The target was a hemerythrin-like domain-containing protein, with the sequence: MSDVMTWDDEMVLGNATLDQTHQEFVVLLNRLAAAPTDELVTVLDECIAHTAEHFALEETWMARLSFPAAGCHVGEHKQVLGVMKQVRARVAAGETEFASILATELSAWLRIHATTMDYALTYFIESTGADVHSEVGAAH

The starting minibinder had the sequence: DEEDDEGLTEEEKRRKRRRRAKEIFEELVEIEKNGESEKYQRKFLSESGLLKLKFILNGDGDDEIKKALLQ

Backbone model:
């Protein structure tokens, strides 16, 4: 059993949706690091799906709010998903050592991304008083 | 980590995070304004090792970079 990441107070953004999504991501990364070889592609697909959904949500918020630093944020999202998909292809082809490398480096990236770019996004959301969730709740 | 926040109330921790978030936001806005966002994306990726992993996946520097990432 080897955890590559532990959730802690530094990662708390104060946005419930992002904090929950990041906690789920920490769980998935630790599962990837511990997965037996015959489960690696399945866990990688779960990681990719979760990441894509999380990034799409943040990008929707940034577009709706005209977030002034969106280019940096969106660009980094694209690079990270690209790396994850390339690793998935290599692992499926038998180069399974890339899965543990990804789990380690993506864990380090998540901490940096959350405490830099997501801090800035959350600050902007709070400072403008925007309600990024209200439209969904009203639809039912 | 815990020692850095020892003695702070939850309100003080929240205020500290908000001040840092404001500073980072202002920096990122300036980077975007100056057209430097692609350069900064590469910087953030390199701080985690993902940039090195990307190079390995593209066939660049396989064995030496793998060893560095495992260290």
């Amino acid at each position: 059993m080897s955890d590559v990441m532990t959730w802690d107070d530094e990662m708390v953004l104060g946005n419930a949706t992002l904090d929950q999504t990041h906690q789920e991501f920490v769980v998935l990364l630790n599962r990837l690091a511990a997965a037996p070889t015959d489960e690696l592609v399945t866990v990688l697909d779960e990681c990719i799906a979760h990441t894509a959904e999380h990034f799409a949500l943040e990008e929707t918020w940034m577009a709706r709010l005209s977030f002034p630093a969106a280019g940096c944020h969106v660009g980094e999202h694209k690079q990270v998903l690209g790396v994850m998909k390339q690793v998935r292809a290599r692992v499926a082809a038998g180069e399974t050592e890339f899965a543990s490398i990804l789990a380690t480096e993506l864990s380090a990236w998540l901490r940096i991304h959350a405490t830099t770019m997501d801090y800035a996004l959350t600050y902007f959301i709070e400072s403008t008083g925007a309600d990024v969730h209200s439209e969904v709740g009203a639809a039912h | 980590d815990e020692e850095d926040d020892e003695g702070l109330t939850e309100e003080e921790k929240r205020r500290k995070r908000r001040r840092r978030a404001k500073e980072i936001f202002e920096e990122l806005v300036e980077i975007e304004k100056n057209g430097e966002s692609e350069k900064y994306q590469r910087k953030f990726l390199s701080e985690s090792g993902l940039l090195k992993l990307k190079f390995i996946l593209n066939g660049d520097g396989d064995d030496e970079i793998k060893k560095a990432l495992l260290q």

The site was largely helical. Binder helix 1 lay against the target's Phe67–Cys72 and Thr116–Glu126 stretches, helix 2 crossed Gly75–Gln79, and helices 3 and 4 covered a mostly hydrophobic surface around Val83, Phe98 and Ile101. All structures and effects on binding were computed, not measured. Each mutant was compared with the parent sequence, the best design at that point. Below, mutated residues are the binder's, and the residues they contact are the target's.

## Mutant 1

Asp5 was mutated to Asn and Glu32 to Gln. Asp5 had no lasting contact, while Glu32 lay against Ala69 and Gly71 and hydrogen-bonded to the Gly71 and Cys72 backbone. The predicted call was no difference. Gln32 kept those bonds and added one to the Pro68 backbone, suggesting that the charge was dispensable. Asn5 stayed clear of the target.

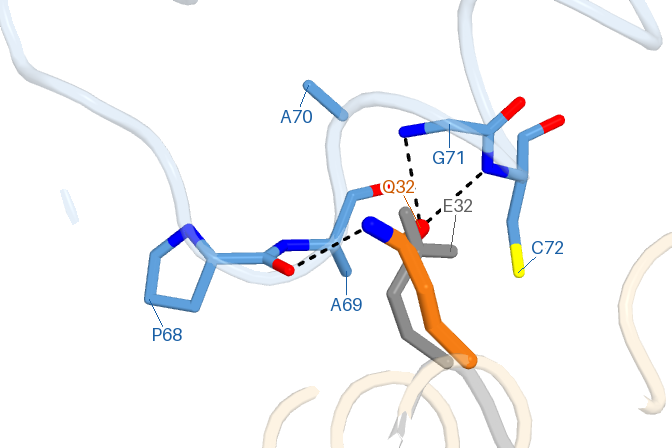
Glu32 to Gln beside target Pro68–Cys72, with the old side chain gray, the new one orange and target residues blue. Here and below, any dashes link polar atoms that lie close in one sampled model; the text counts only contacts that most of the models share.

## Mutant 2

Arg17, which rested on Tyr119, became Gln, and the backbone-bonding Glu32 became Ile. The predicted verdict was impairment. Gln17 added a bond to the Val12 backbone, but Ile32 touched only Ala69, and the binder's Leu28 and Ser37 lost contacts. A short, branched side chain may have fitted poorly at position 32.

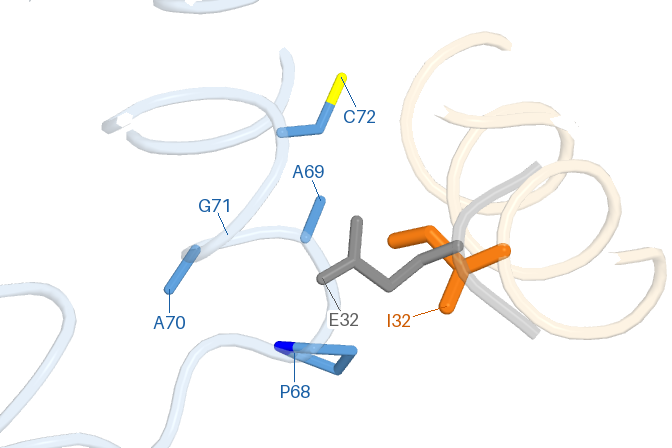
Glu32 to Ile beside target Pro68–Cys72.

## Mutant 3

Arg20, without a stable partner, was changed to Leu, and Lys22, against Tyr123, to Tyr. In the prediction, this mutant underperformed the parent sequence. Leu20 remained unengaged and Tyr22 still met Tyr123, so the contacts did not explain the decline.

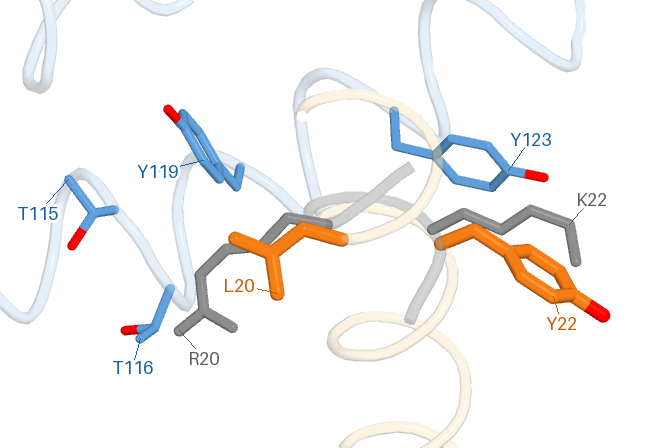
Arg20 to Leu and Lys22 to Tyr, with target Thr115, Thr116, Tyr119 and Tyr123.

## Mutant 4

Ala21 to Glu altered a contact with Tyr119, and Glu32 to Lys altered the link to Gly71 and Cys72. The complex was predicted to be less stable. Glu21 reached Thr122 and Tyr123 but approached the like-charged Glu126, while Lys32 shifted to Pro68. Either repulsion or the displaced link could have been responsible.

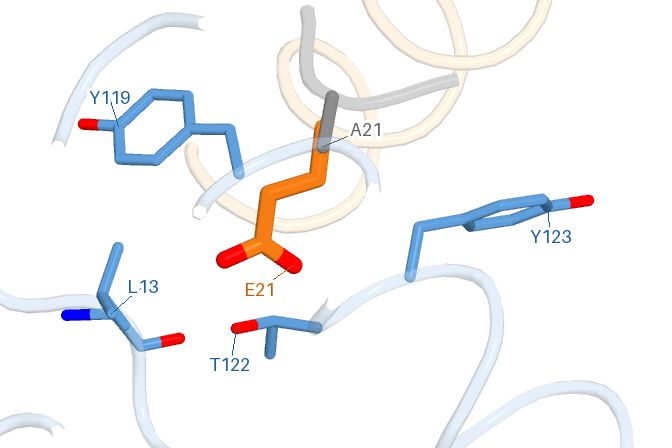
Ala21 to Glu, with target Leu13, Tyr119, Thr122 and Tyr123.

## Mutant 5

Glu32, with its backbone bonds, was replaced by Met, and Leu45, next to Gln79, by Asp. The binder was predicted to perform like the parent sequence. Met32 lay against Ala69 and Cys72 without hydrogen bonds, so these appeared not to be essential. Asp45 came near the acidic Glu76, a cost perhaps offset by the binder's Phe44 shifting toward Trp109 and His113.

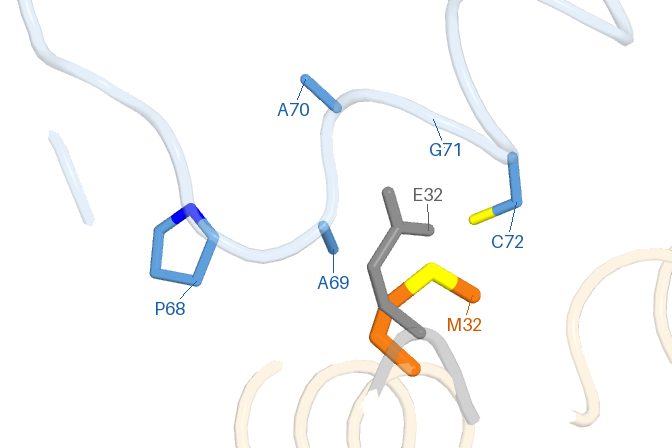
Glu32 to Met beside target Pro68–Cys72.

## Mutant 6

Leu45 to Tyr changed the neighbor of Gln79, and Leu50 to Phe changed a residue seated against Glu105, Leu106 and Trp109. The computed result was no difference. Tyr45 hydrogen-bonded to Glu76, Trp109 and the His113 backbone, and Phe50 turned toward Val80 and Val83. Binder helix 2 lost other contacts, which may have cancelled these gains.

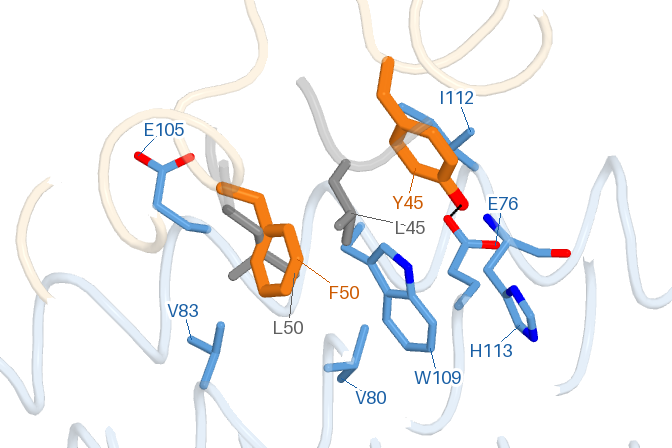
Leu45 to Tyr and Leu50 to Phe, with target Glu76, Val80, Val83, Glu105, Trp109, Ile112 and His113.

## Mutant 7

Arg17, on Tyr119, was mutated to Ile, and Leu28, on Met117, to Thr. No change in binding was predicted. Ile17 retained Tyr119, whereas Thr28 only grazed Ala69, Cys72 and Ala120. Neither the arginine's charge nor the leucine's full bulk seemed necessary.

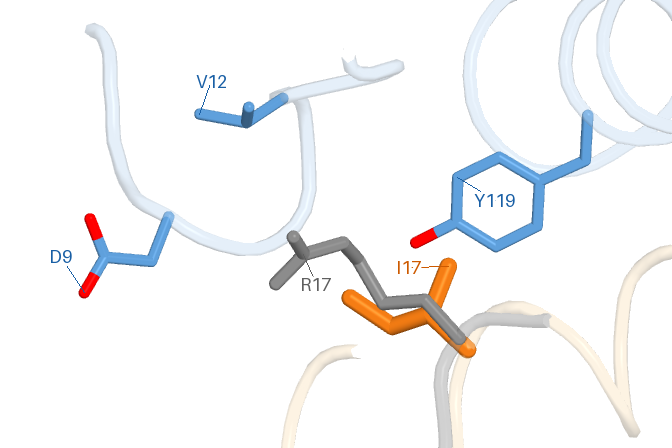
Arg17 to Ile, with target Asp9, Val12 and Tyr119.

## Mutant 8

Phe25 was mutated to Trp and Leu50 to Ala. Phe25 had sat among Phe67, Pro68, Ala120, Tyr123 and Phe124, and Leu50 against Glu105, Leu106 and Trp109. Predicted binding fell far below that of the parent sequence, and the binder could not be placed reliably. Trp may have overfilled one pocket, or Ala left the other empty; the two effects could not be separated.

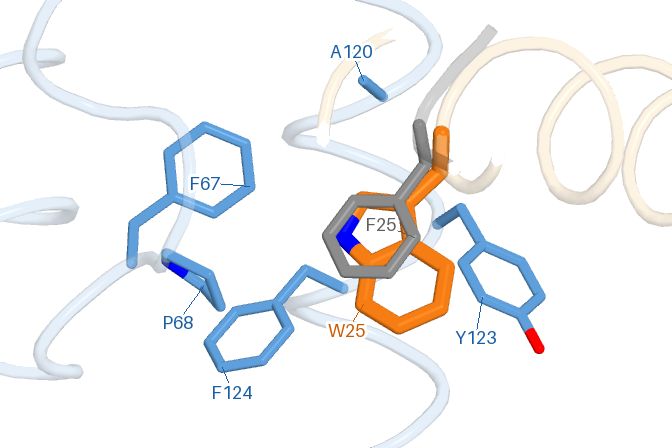
Phe25 to Trp, with target Phe67, Pro68, Ala120, Tyr123 and Phe124.

## Mutant 9

Phe44, touching Glu76, Thr116 and Met117, became Tyr, and Leu50, beside Leu106 and Trp109, became Met. The modelled complex was about as stable as before. Tyr44 met only Ile112 and Thr116, while Met50 left Trp109 but reached Val80, Val83 and Leu102. A loss at one position may have masked a gain at the other.

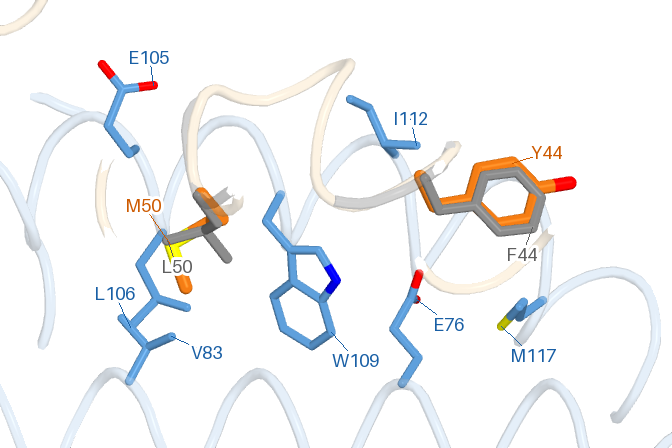
Phe44 to Tyr and Leu50 to Met, with target Glu76, Val83, Glu105, Leu106, Trp109, Ile112 and Met117.

## Mutant 10

Ala21, against Tyr119, was changed to Gly, and Gln41, against Gly75, to Ile. The binder was predicted to outperform the parent sequence, and both mutations were carried forward. Ile41 spread across Cys72, Gly75 and Glu76, while Gly21 merely brushed the target. The binder's Ile24 and Leu28 gained contacts with target Ala120 and Cys72, respectively. Hydrophobic coverage, a closer approach of helix 1, or both may have helped.

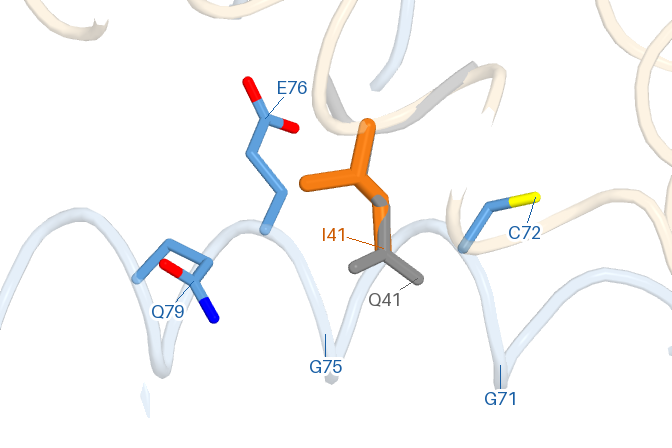
Gln41 to Ile, with target Gly71, Cys72, Gly75, Glu76 and Gln79.

## Mutant 11

Asp5 became Asn and Val29 became Leu. In the new parent sequence, Asp5 only skimmed target Glu10, and Val29 skimmed Pro68 and Ala69. The prediction was no difference. Asn5 remained marginal, and Leu29 met the same partners more firmly, apparently too peripherally to matter.

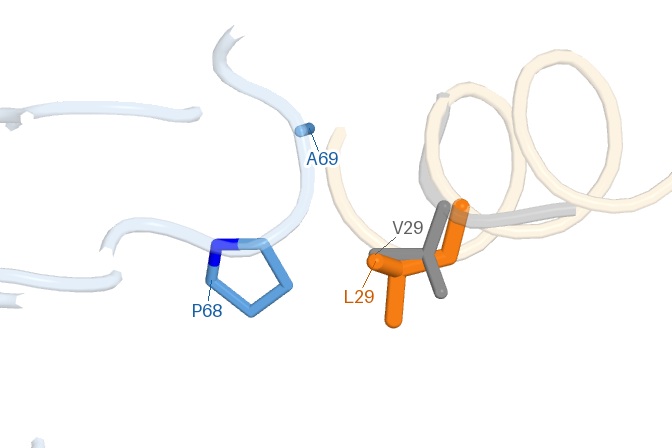
Val29 to Leu, with target Pro68 and Ala69.

## Mutant 12

Asp5, near Glu10, was mutated to Phe, and Ile24, against Thr116 and Ala120, to Val. Binding was predicted to be essentially unchanged. Phe5 settled on target Asp9 and Glu10, acidic partners that probably offered a ring little, and Val24 preserved the isoleucine's contacts.

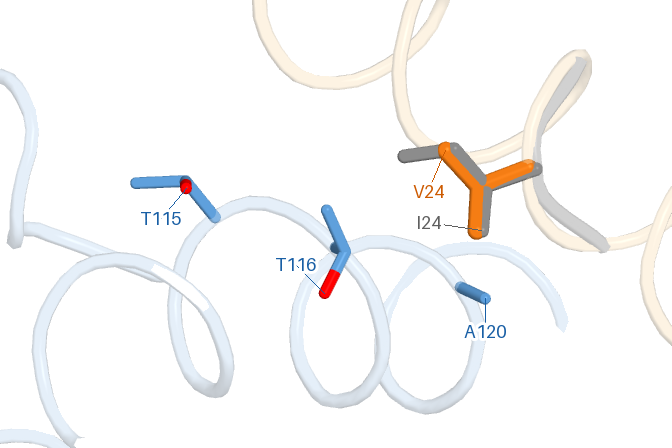
Ile24 to Val, with target Thr115, Thr116 and Ala120.

## Mutant 13

Glu32, bonded to the Gly71 and Cys72 backbone, became Phe, and Leu45, on Gln79, became Thr. The mutant's predicted binding fell short of the parent sequence's. Phe32 lay on Ala69 and Cys72, Thr45 made only glancing contacts, and the binder's Leu28 and Ser37 lost Cys72. The rigid ring may have displaced its neighbors.

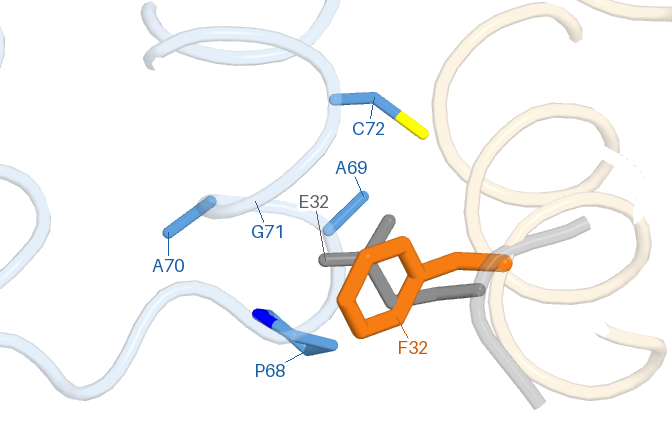
Glu32 to Phe beside target Pro68–Cys72.

## Mutant 14

Leu28, touching Ala69, Cys72 and Met117, was replaced by Tyr, and Glu32, at the Gly71 and Cys72 backbone, by Met. A less stable complex was predicted. Tyr28 hydrogen-bonded to Thr116 and the Met117 backbone, but both it and the binder's Ile41 lost Cys72, and Met32 formed no hydrogen bonds. Since Met32 had been tolerated in mutant 5, the tyrosine's bulk was a plausible cause, although the background differed.

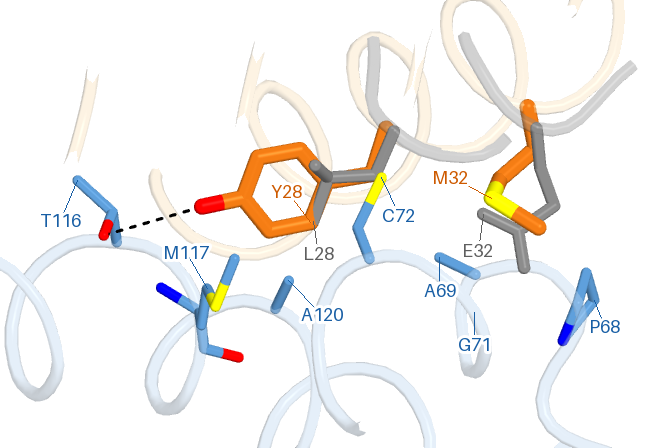
Leu28 to Tyr and Glu32 to Met, with target Pro68, Ala69, Gly71, Cys72, Thr116, Met117 and Ala120.

## Mutant 15

Leu50, against Glu105, Leu106 and Trp109, was mutated to Met, and Ile56, against Phe98, to Val. The binder surpassed the parent sequence in the prediction, and both mutations were retained. Met50 kept the leucine's partners and added Val80 and Val83, Val56 kept Phe98, and the binder's Gly49 backbone bonded to target Glu105. Flexible methionine may have filled the pocket better, but given the neutral result of mutant 9, it could not be credited alone.

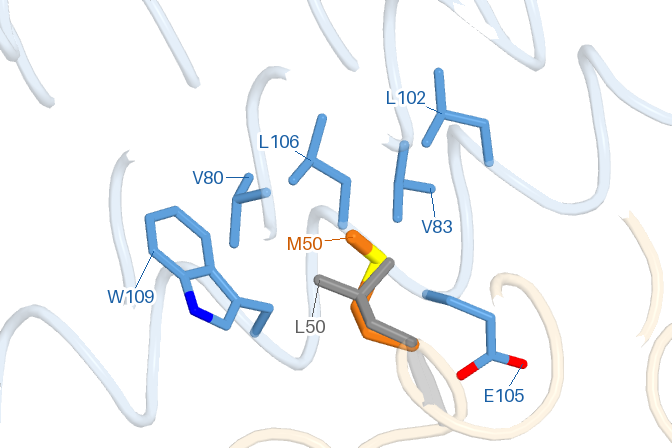
Leu50 to Met, with target Val80, Val83, Leu102, Glu105, Leu106 and Trp109.

## Mutant 16

Asp5, now without a persistent contact, became Asn, and Ile24, on Thr116 and Ala120, became Val. The computed call was no difference. Asn5 hardly reached the target and Val24 held the same partners, again suggesting that the smaller side chain sufficed.

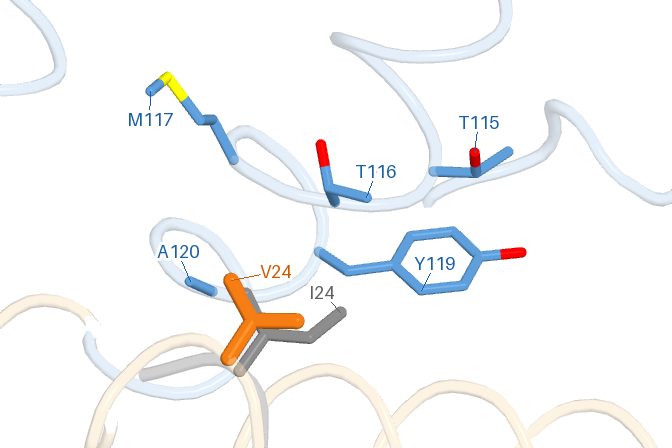
Ile24 to Val, with target Thr115, Thr116, Met117, Tyr119 and Ala120.

## Mutant 17

Phe44 and Lys54 were both mutated to Tyr. Phe44 had nestled among Glu76, Trp109, Ile112, His113 and Thr116, while Lys54 had hydrogen-bonded to Gln79 and touched Val83. Binding was predicted to be impaired. Tyr44 kept only Ile112 and Thr116, Tyr54 lost the Gln79 bond, and the binder's Gly49 released target Glu105. The hydroxyl at position 44 may have been awkward to accommodate, although mutant 9 had tolerated it, so the loss of lysine may also have mattered.

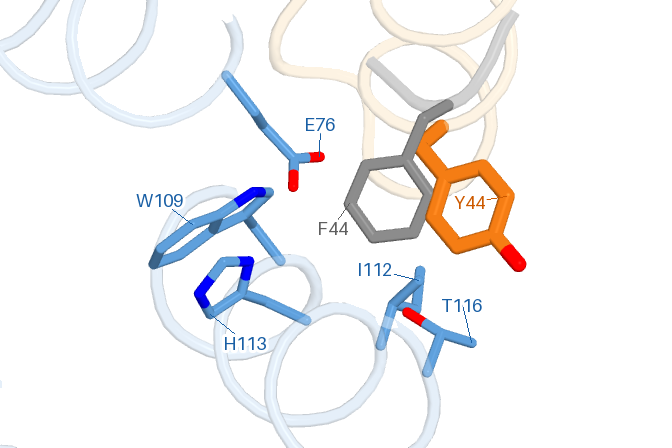
Phe44 to Tyr, with target Glu76, Trp109, Ile112, His113 and Thr116.

## The final design and the target's preferences

The best design was mutant 15, carrying Ala21 to Gly, Gln41 to Ile, Leu50 to Met and Ile56 to Val. It was predicted to bind better than the starting design, with a confidently modelled interface.

Its sequence was: DEEDDEGLTEEEKRRKRRRRGKEIFEELVEIEKNGESEKYIRKFLSESGMLKLKFVLNGDGDDEIKKALLQ

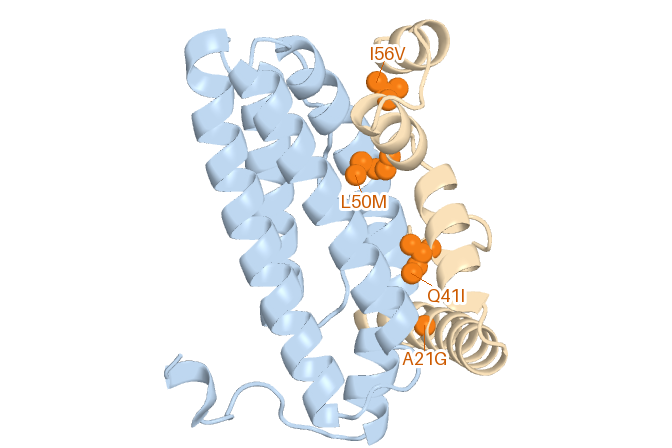
The whole final complex, with the target pale blue, the binder pale orange and side chains differing from the start as orange spheres.

The predictions favored well-fitted hydrophobic side chains along the binder: Phe25 in the target's Phe67/Tyr123/Phe124 pocket, Ile41 over Cys72 and Gly75, Phe44 beside Trp109 and Ile112, and Met50 between Val80, Val83 and Leu106. The binder's Leu53 and Leu57 covered target Val87 and Phe98, and its Lys54, Asn58 and Lys66 paired with target Gln79, Gln86 and Glu97, although of these only Lys54 was varied. Binder position 21 appeared to suit a very small residue, positions 24 and 56 accepted Val, and position 32 suited Glu or Gln, which could bond to the target's backbone.

With the caveat that mutations came in pairs, the predictions argued against an acid near target Glu126, aromatic bulk at binder positions 28 and 32, Ile or Lys at 32, and combining Leu20 with Tyr22 or Tyr44 with Tyr54. They argued most strongly against enlarging Phe25 while truncating position 50.